# Mutating a nanobody against a single-stranded DNA-binding protein

The target is a single-stranded DNA-binding protein from Mycoplasmatota.

Target sequence: MLNQVTLIGRLTHDPFVKTTEDGKKVSDIQIAVQRAFKNMDGLYETDFVSCSLWQGSAEIIENYCKKGSMVAIRGRLQTKRVELASNKTISVIELVGERVIHLSSTFKNAPSCPEEDA

Starting nanobody, numbered sequentially along the chain: QVQLVESGGGLVQPGGSLRLSCAASGFDIEKFSMYWVRQAPGKGPEWLSHMYAFVDDTKYTDSVKGRFTISRDNAKNTLYLQMNSLKPDDTAVYYCVAYDFMHGGRLYWGQGTQVTVSS

In silico complex, binder last:
């Protein structure tokens, strides 16, 4: 019954919003999320997470965000079937964003962000 | 029209090197997640390497890590796979694969190029 994911990261690209056949807005985005811990080489690794935003969340991304914008996403995971070849599919996990917040750069002297590292 | 064309395969001796190319047309290679996949006779596909859309970050399966290097030249719209220290077990058809996460998650496959590693 509980399915919830929260992450904070930076867009890897300028967002693109499209409209589906039934008139719904959607934006599929990629977010760079730095791990909070170092690997064996003393470096912070980055995870690149795909997320689908719908309707109002897609509008927020389009109106307030660009490549490098920091966003907070709360959403849910769901499975999606993807075709590999004729008659063969695999199940992949996707993140559907249910709430998105553009985190402005209003913090003077904010901690160093991984933007220059991503 | 999305099109992917691999080249650079051939016959090579064990310990040798090859560089595969994948020329893309109909889309900007930077905007897609790009993969190299191989399929040996009688085996299922093996996803070897991944280069993420928009960033230079890469992933490799353990069997090729340290020997193979994926790279991308956005100006030439071309993906590469540098293969070093080749083994007979690397014999396969190698495919370039593009994943369009921004338009519903569609996969596009190239025709493949044969790599044969033998004495």
């Amino acid at each position: 019954m509980l399915n919830q994911v929260t992450l904070i990261g930076r867009l890897t690209h300028d967002p693109f919003v499209k409209t589906t056949e039934d008139g719904k807005k959607v934006s599929d985005i990629q977010i760079a999320v730095q791990r909070a811990f170092k690997n064996m080489d003393g470096l912070y690794e980055t995870d690149f997470v795909s997320c689908s935003l719908w309707q109002g969340s897609a509008e927020i991304i389009e109106n307030y965000c660009k490549k490098g914008s920091m966003v907070a996403i709360r959403g849910r995971l769901q499975t999606k079937r993807v075709e590999l070849a004729s008659n063969k599919t695999i199940s992949v996990i996707e993140l559907v964003g249910e709430r998105v917040i553009h985190l402005s750069s209003t913090f003077k002297n904010a901690p160093s962000c991984p933007e220059e590292d991503a | 029209q999305v099109q992917l064309v691999e080249s650079g395969g051939g016959l090579v001796q064990p310990g040798g090197s090859l560089r595969l190319s994948c020329a893309a047309s109909g889309f900007d290679i930077e905007k897609f997640s790009m993969y190299w996949v191989r399929q040996a006779p009688g085996k299922g596909p093996e996803w070897l390497s991944h280069m993420y859309a928009f960033v230079d970050d890469t992933k490799y399966t353990d069997s090729v890590k340290g020997r193979f290097t994926i790279s991308r030249d956005n100006a030439k719209n071309t993906l590469y796979l540098q293969m070093n220290s080749l083994k007979p077990d690397d014999t396969a058809v190698y495919y370039c694969v593009a994943y369009d996460f921004m338009h519903g998650g569609r996969l596009y496959w190239g025709q493949g190029t044969q790599v044969t590693v033998s004495s």

No binding measurements enter this document; every structure and outcome is a computed prediction.

## 1. p.Gly104Thr

Gly104, in the binder's CDR3 loop, makes a backbone hydrogen bond to target Lys80. My budget only covers variants predicted to improve binding. Does p.Gly104Thr qualify?

Result: It qualifies; predicted binding goes up, and this variant becomes the incumbent. Thr104 has no lasting contact with the target, but its neighbours gain. Binder Phe101 now meets target His13, while binder His103 rests on target Phe16 and forms a backbone hydrogen bond to target Lys18. Threonine allows fewer backbone shapes than glycine and may steady the loop in a useful position.

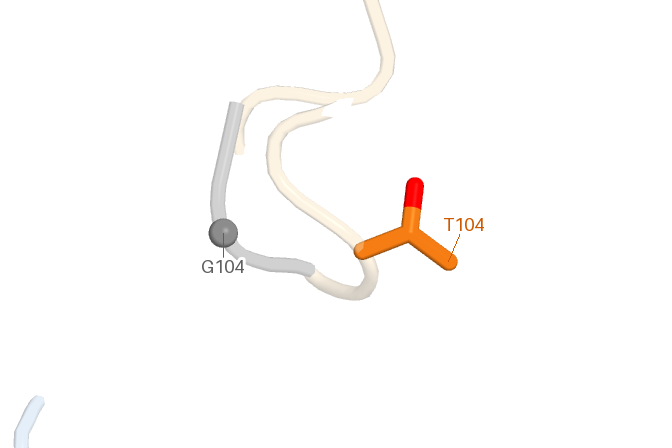
The p.Gly104Thr site, with the old binder laid onto the new pose, the old residue gray, the new one orange and no target residue (blue in these close-ups) near enough to draw. In every panel, a dashed line is a polar contact in that particular model; the text follows the consensus of the predictions, so the two can differ.

## 2. p.Ala53Gln

Binder Ala53, in CDR2, hydrogen-bonds through its backbone to Gln30 on a target strand. Would you expect p.Ala53Gln to destabilise the complex?

Result: Yes, the complex is likely to be severely destabilised. No reliable binding arrangement emerges. A backbone bond requires a close approach, which may leave too little room for glutamine.

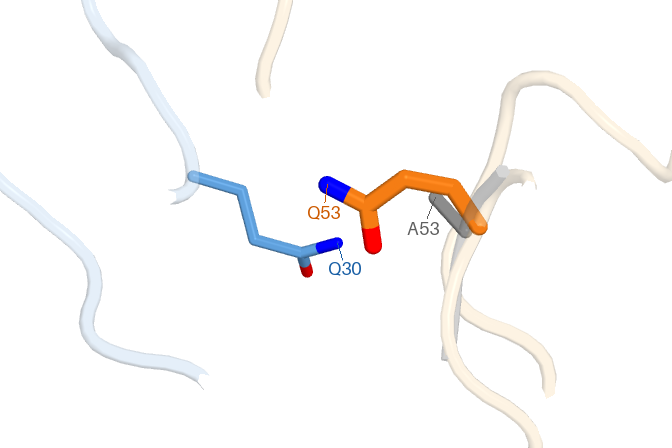
The p.Ala53Gln variant laid onto the earlier pose, beside target Gln30.

## 3. p.Phe101Lys

The binder's CDR3 residue Phe101 lies against target His13, Asp28, Ile29 and Gln30. Could you advise whether p.Phe101Lys is predicted to weaken or strengthen the grip?

Result: It greatly weakens the predicted grip, and the binder's position becomes uncertain. Lysine could in principle pair with target Asp28, but a slender, charged chain probably cannot replace a broad ring spanning loop and strand.

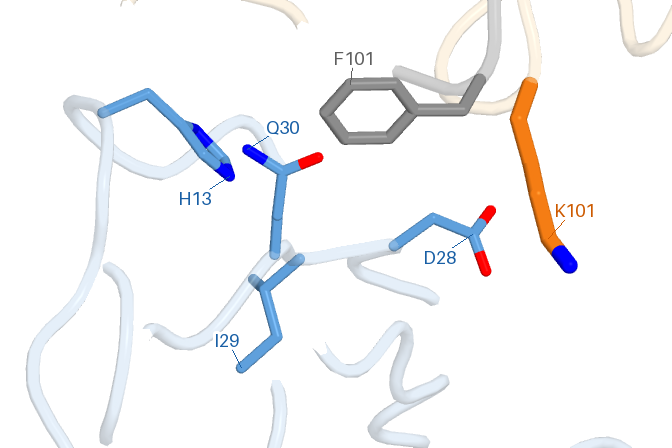
The p.Phe101Lys variant laid onto the earlier pose, with target His13, Asp28, Ile29 and Gln30.

## 4. p.Met102Phe

Next along CDR3, binder Met102 nestles against His13 and Phe16 in a target loop. Is the binder expected to attach better after p.Met102Phe?

Result: No, it is predicted to attach far less well, with no convincing placement. Both side chains are hydrophobic, so shape may be the issue: methionine can bend between neighbouring rings, whereas phenylalanine is wide and rigid.

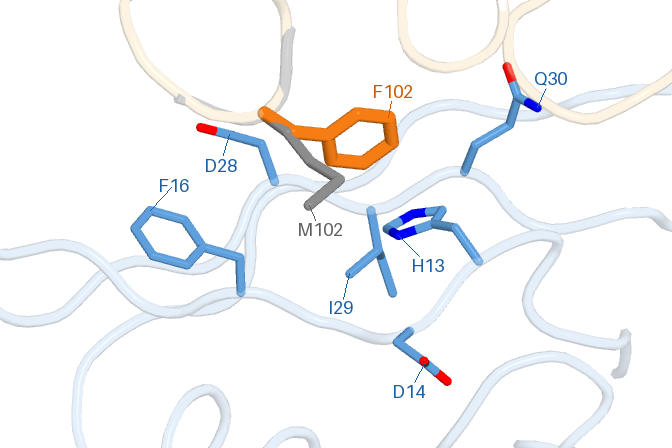
The p.Met102Phe variant laid onto the earlier pose, near target His13, Phe16 and Asp28.

## 5. p.Val55Gly/p.Asp57Gly

In the binder's CDR2, Val55 touches target Thr12 and Phe48, and Asp57 also leans on Phe48. Relative to the incumbent, is p.Val55Gly/p.Asp57Gly modelled as a tighter or a looser binder?

Result: Much looser, by prediction, and without a dependable pose. Two glycines would strip cover from target Phe48 and could make the loop floppy. Their separate effects are unknown.

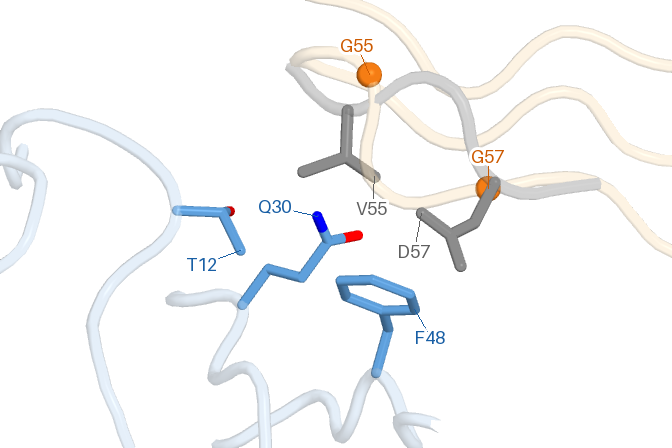
The p.Val55Gly/p.Asp57Gly variant laid onto the earlier pose, with target Thr12, Gln30 and Phe48.

## 6. p.His103Arg

Binder His103, in CDR3, sits against target Phe16 and bonds through its backbone to target Lys18. Is predicted binding diminished in the p.His103Arg variant?

Result: Yes, predicted binding is sharply diminished, and the complex cannot be modelled with confidence. Arginine gives up the compact ring that probably suits target Phe16, and its positive charge may be unwelcome near target Lys18.

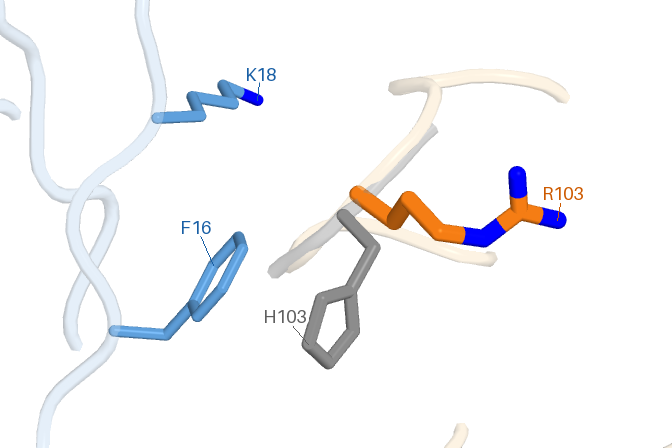
The p.His103Arg variant laid onto the earlier pose, beside target Phe16 and Lys18.

## 7. p.Phe54Ile

The binder's CDR2 residue Phe54 covers Thr12 and His13 in a target loop. If I can afford only predicted improvements, does p.Phe54Ile qualify?

Result: It doesn't; predicted binding falls steeply, and no trustworthy pose remains. Isoleucine is hydrophobic but shorter and branched, suggesting that this patch needs the reach or flat face of a ring.

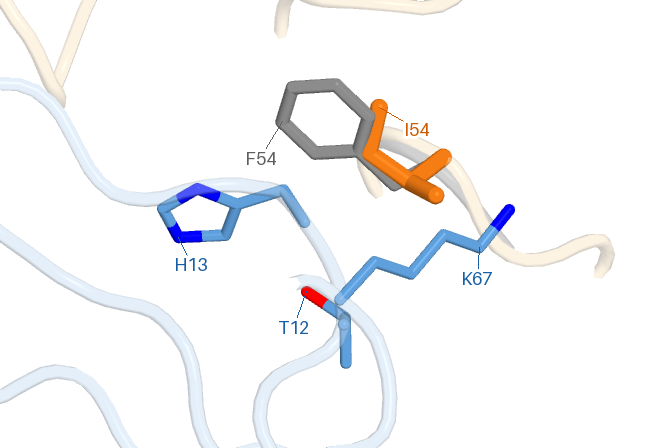
The p.Phe54Ile variant laid onto the earlier pose, with target Thr12, His13 and Lys67.

## 8. p.Tyr52Gly

Binder Tyr52, in CDR2, rests on Phe48 of a target strand. Would you expect p.Tyr52Gly to make the complex less stable?

Result: Yes, it is likely to be far less stable, and how the partners would meet is unclear. Glycine removes a whole aromatic side chain, probably costing both packing against target Phe48 and support for the binder's loop.

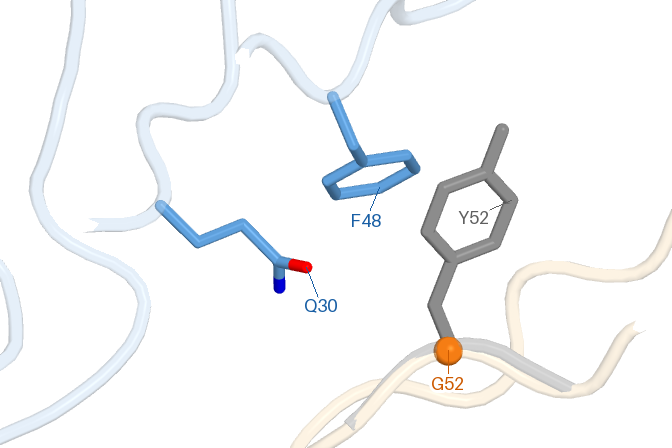
The p.Tyr52Gly variant laid onto the earlier pose, near target Gln30 and Phe48.

## 9. p.Phe101Asp

Binder Phe101 bridges target His13 and the strand running from Asp28 to Gln30. Does p.Phe101Asp weaken or strengthen the modelled grip?

Result: It weakens the modelled grip drastically, leaving no credible arrangement. Aspartate may repel target Asp28, but lysine also fares badly here, so loss of the large nonpolar ring is the simpler explanation.

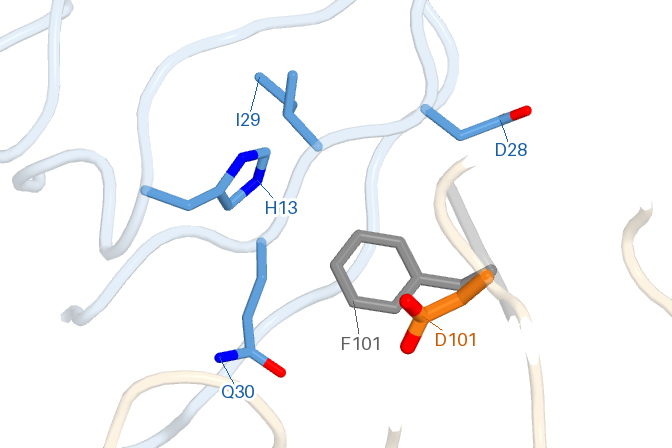
The p.Phe101Asp variant laid onto the earlier pose, with target His13, Asp28, Ile29 and Gln30.

## 10. p.Tyr52Phe/p.Met102Gln

Binder Tyr52 contacts target Phe48, while binder Met102 contacts target His13 and Phe16. Could you say whether p.Tyr52Phe/p.Met102Gln is predicted to improve attachment?

Result: No, predicted attachment is much poorer, and the pose is unresolved. One mutation removes a hydroxyl, and the other puts a polar amide beside the target's rings. Either or both could be responsible.

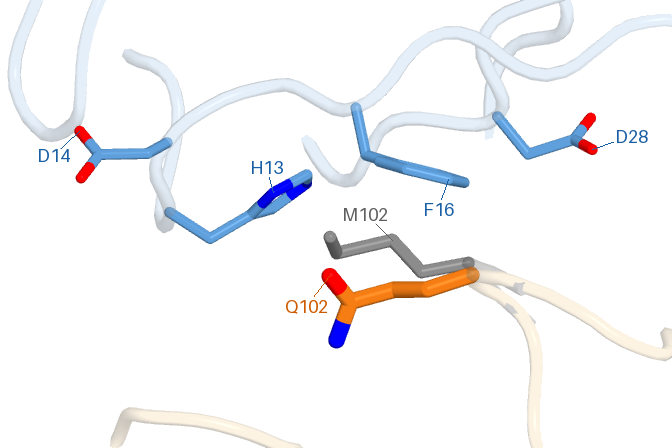
The p.Met102Gln site of this variant laid onto the earlier pose, with target His13, Asp14, Phe16 and Asp28.

## 11. p.Met102Arg

Binder Met102 offers an uncharged, flexible chain to target His13 and Phe16. Should p.Met102Arg bind more tightly or more loosely than the incumbent?

Result: Far more loosely in the prediction, which finds no secure placement. Arginine is flexible, but longer and charged. Together with the phenylalanine and glutamine variants, this suggests a site that needs both a slim shape and nonpolar character.

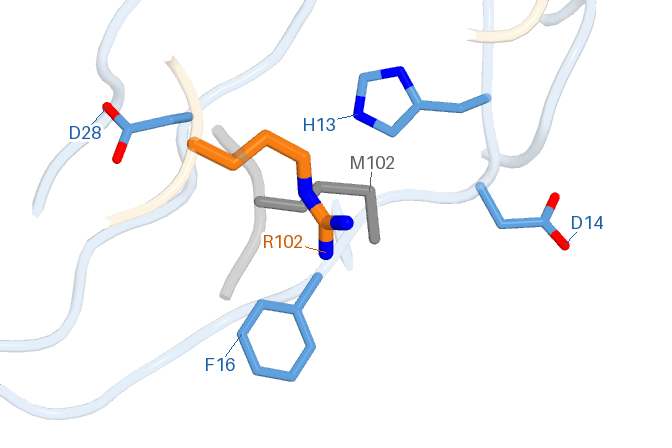
The p.Met102Arg site, with target His13, Asp14, Phe16 and Asp28.

## 12. p.His103Thr

Binder His103 engages target Phe16 through packing and target Lys18 through a backbone bond. Does p.His103Thr diminish computed binding?

Result: Yes, computed binding drops heavily. Thr103 keeps the bond to target Lys18 but loses target Phe16, and binder Phe101 lets go of target His13. As the arginine variant also suggests, the histidine ring seems important, perhaps helping to seat the surrounding loop.

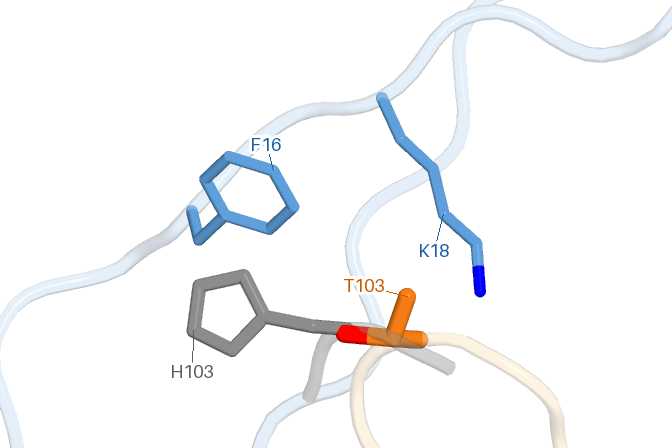
The p.His103Thr site, beside target Phe16 and Lys18.

## 13. p.Ser33His/p.Asp57Phe

Binder Ser33, in CDR1, has no persistent target contact, and binder Asp57, in CDR2, lies against target Phe48. On a budget reserved for predicted gains, does p.Ser33His/p.Asp57Phe qualify?

Result: It qualifies; predicted binding rises greatly, and this is the new incumbent, with Thr104 retained. His33 hydrogen-bonds to target Gln30, and Phe57 packs against target Phe48. Histidine probably spans a gap that serine cannot, while phenylalanine should suit an aromatic neighbour better than a carboxylate does. Neither mutation is tested alone, so the credit belongs to the pair.

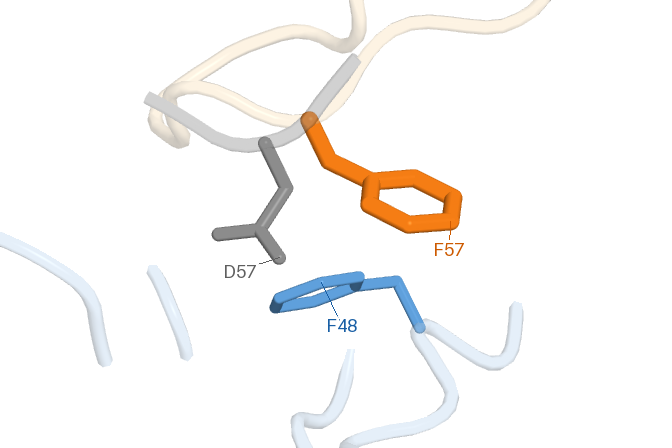
The p.Asp57Phe site, beside target Phe48.

## 14. p.Ala53Leu/p.Phe101Thr

Binder Ala53 bonds through its backbone to target Gln30, which binder Phe101 also touches, along with target His13, Asp28 and Ile29. Would you expect p.Ala53Leu/p.Phe101Thr to destabilise the complex?

Result: Yes, severe destabilisation is likely, and no well-supported pose is found. Leucine may crowd one site while threonine underfills the other. Both ideas fit the earlier single mutations, but this pair cannot separate them.

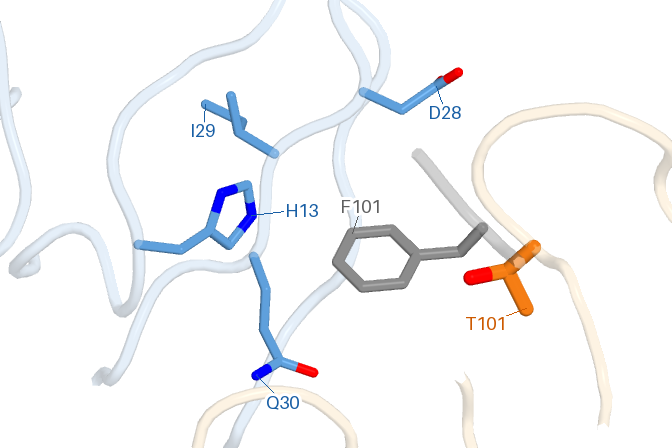
The p.Phe101Thr site, with target His13, Asp28, Ile29 and Gln30.

## 15. p.Phe101Leu/p.Leu107Ser

In the binder's CDR3, Phe101 covers target His13 and Asp28 to Gln30, while Leu107 meets Leu84 on another target strand. Is p.Phe101Leu/p.Leu107Ser expected to weaken or strengthen the grip?

Result: The expected grip is much weaker, and the binder cannot be placed reliably. Both mutations reduce nonpolar surface, which may explain the loss. Whether leucine alone could serve at binder position 101 remains open.

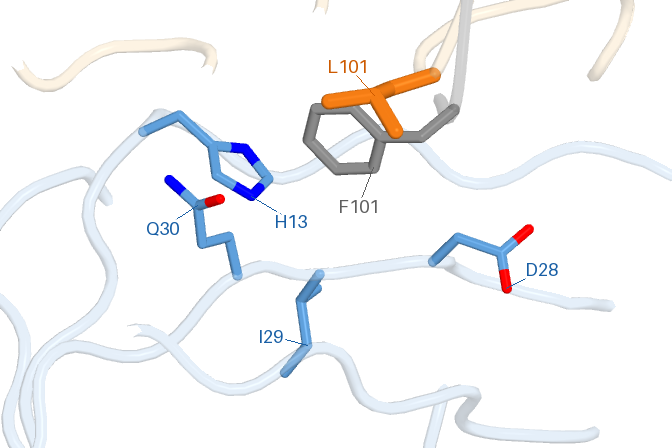
The p.Phe101Leu site of this variant laid onto the earlier pose, with target His13, Asp28, Ile29 and Gln30.

## 16. p.Leu107Phe

In the incumbent, binder Leu107 touches only target Leu84. Is the binder predicted to attach better after p.Leu107Phe?

Result: Yes, it is predicted to attach better and becomes the incumbent. Phe107 reaches both target Val82 and Leu84, and binder framework residue Trp109 hydrogen-bonds to the backbone of target Leu84. This restores contacts seen in the starting design. The larger side chain probably covers this hydrophobic strand more fully, consistent with the poor showing of the serine-containing pair.

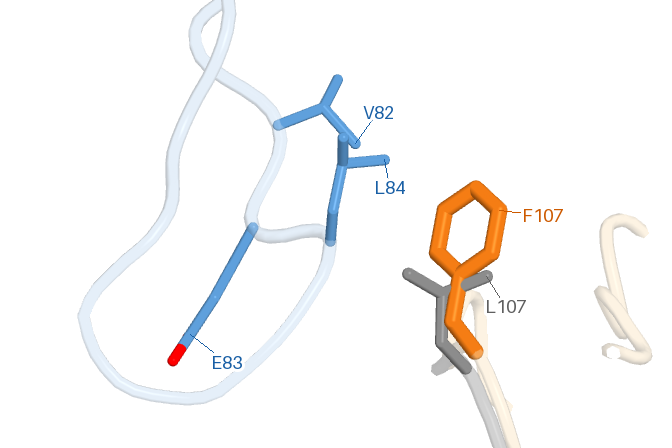
The p.Leu107Phe site, with target Val82, Glu83 and Leu84.

## 17. p.Ala53Gly

Binder Ala53 contacts target Gln30 through a backbone hydrogen bond. Relative to the incumbent, is p.Ala53Gly a tighter or a looser binder in the model?

Result: It is modelled as far looser, so the incumbent stays. Gly53 keeps the backbone bond, but binder His33 loses its bond to target Gln30, and binder Phe101 loses target Asp28 and Ile29. Alanine may be small enough to fit where glutamine and leucine would not, yet restrain the loop better than glycine.

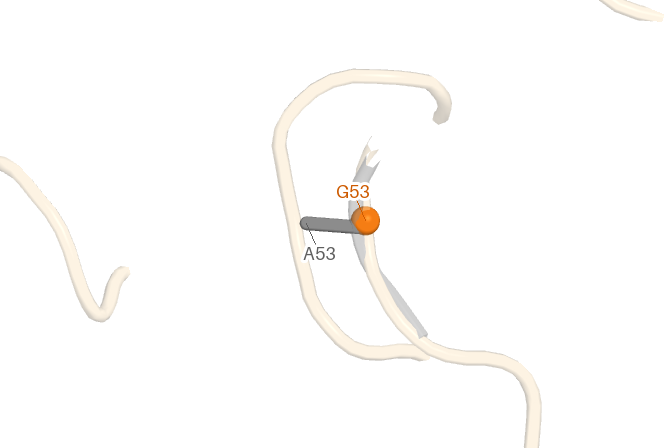
The p.Ala53Gly site, with no target residue near enough to draw.

## The resulting design

The best design is variant 16, carrying p.Ser33His/p.Asp57Phe/p.Gly104Thr/p.Leu107Phe. It is predicted to bind far better than the starting nanobody, and its interface is modelled with confidence.

Final sequence: QVQLVESGGGLVQPGGSLRLSCAASGFDIEKFHMYWVRQAPGKGPEWLSHMYAFVDFTKYTDSVKGRFTISRDNAKNTLYLQMNSLKPDDTAVYYCVAYDFMHTGRFYWGQGTQVTVSS

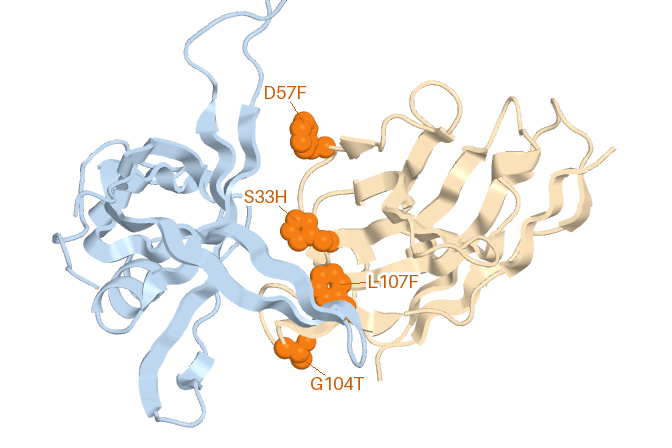
The whole final complex, with the target pale blue, the binder pale orange and the side chains that differ from the start as orange spheres.

## What does this target want from a binder?

The predictions favour a largely aromatic face. Binder Phe101 spans target His13 and Asp28 to Gln30, flanked by Phe54 on target Thr12 and His13. Beside it, the models prefer a slim, nonpolar Met102 on target His13 and Phe16, and the His103 ring on target Phe16, with its backbone bonded to target Lys18. Binder Thr104 appears to help indirectly, by shaping CDR3.

Two other patches favour hydrophobic cover. Target Phe48 takes binder Tyr52, Val55 and Phe57. Target Val82 and Leu84 take binder Phe107, with framework Trp47 packing against that leucine and Trp109 bonding to its backbone. Target Gln30 offers a polar anchor for binder His33 and the backbone of a small Ala53, though the benefit of His33 is seen only together with Phe57.

The predictions argue against charges at binder positions 101 to 103, a ring at 102, glycine or a long side chain at 53, and trimming the rings at 52, 54, 101 or 103. They also warn that keeping a backbone hydrogen bond is not enough when the packing around it is lost.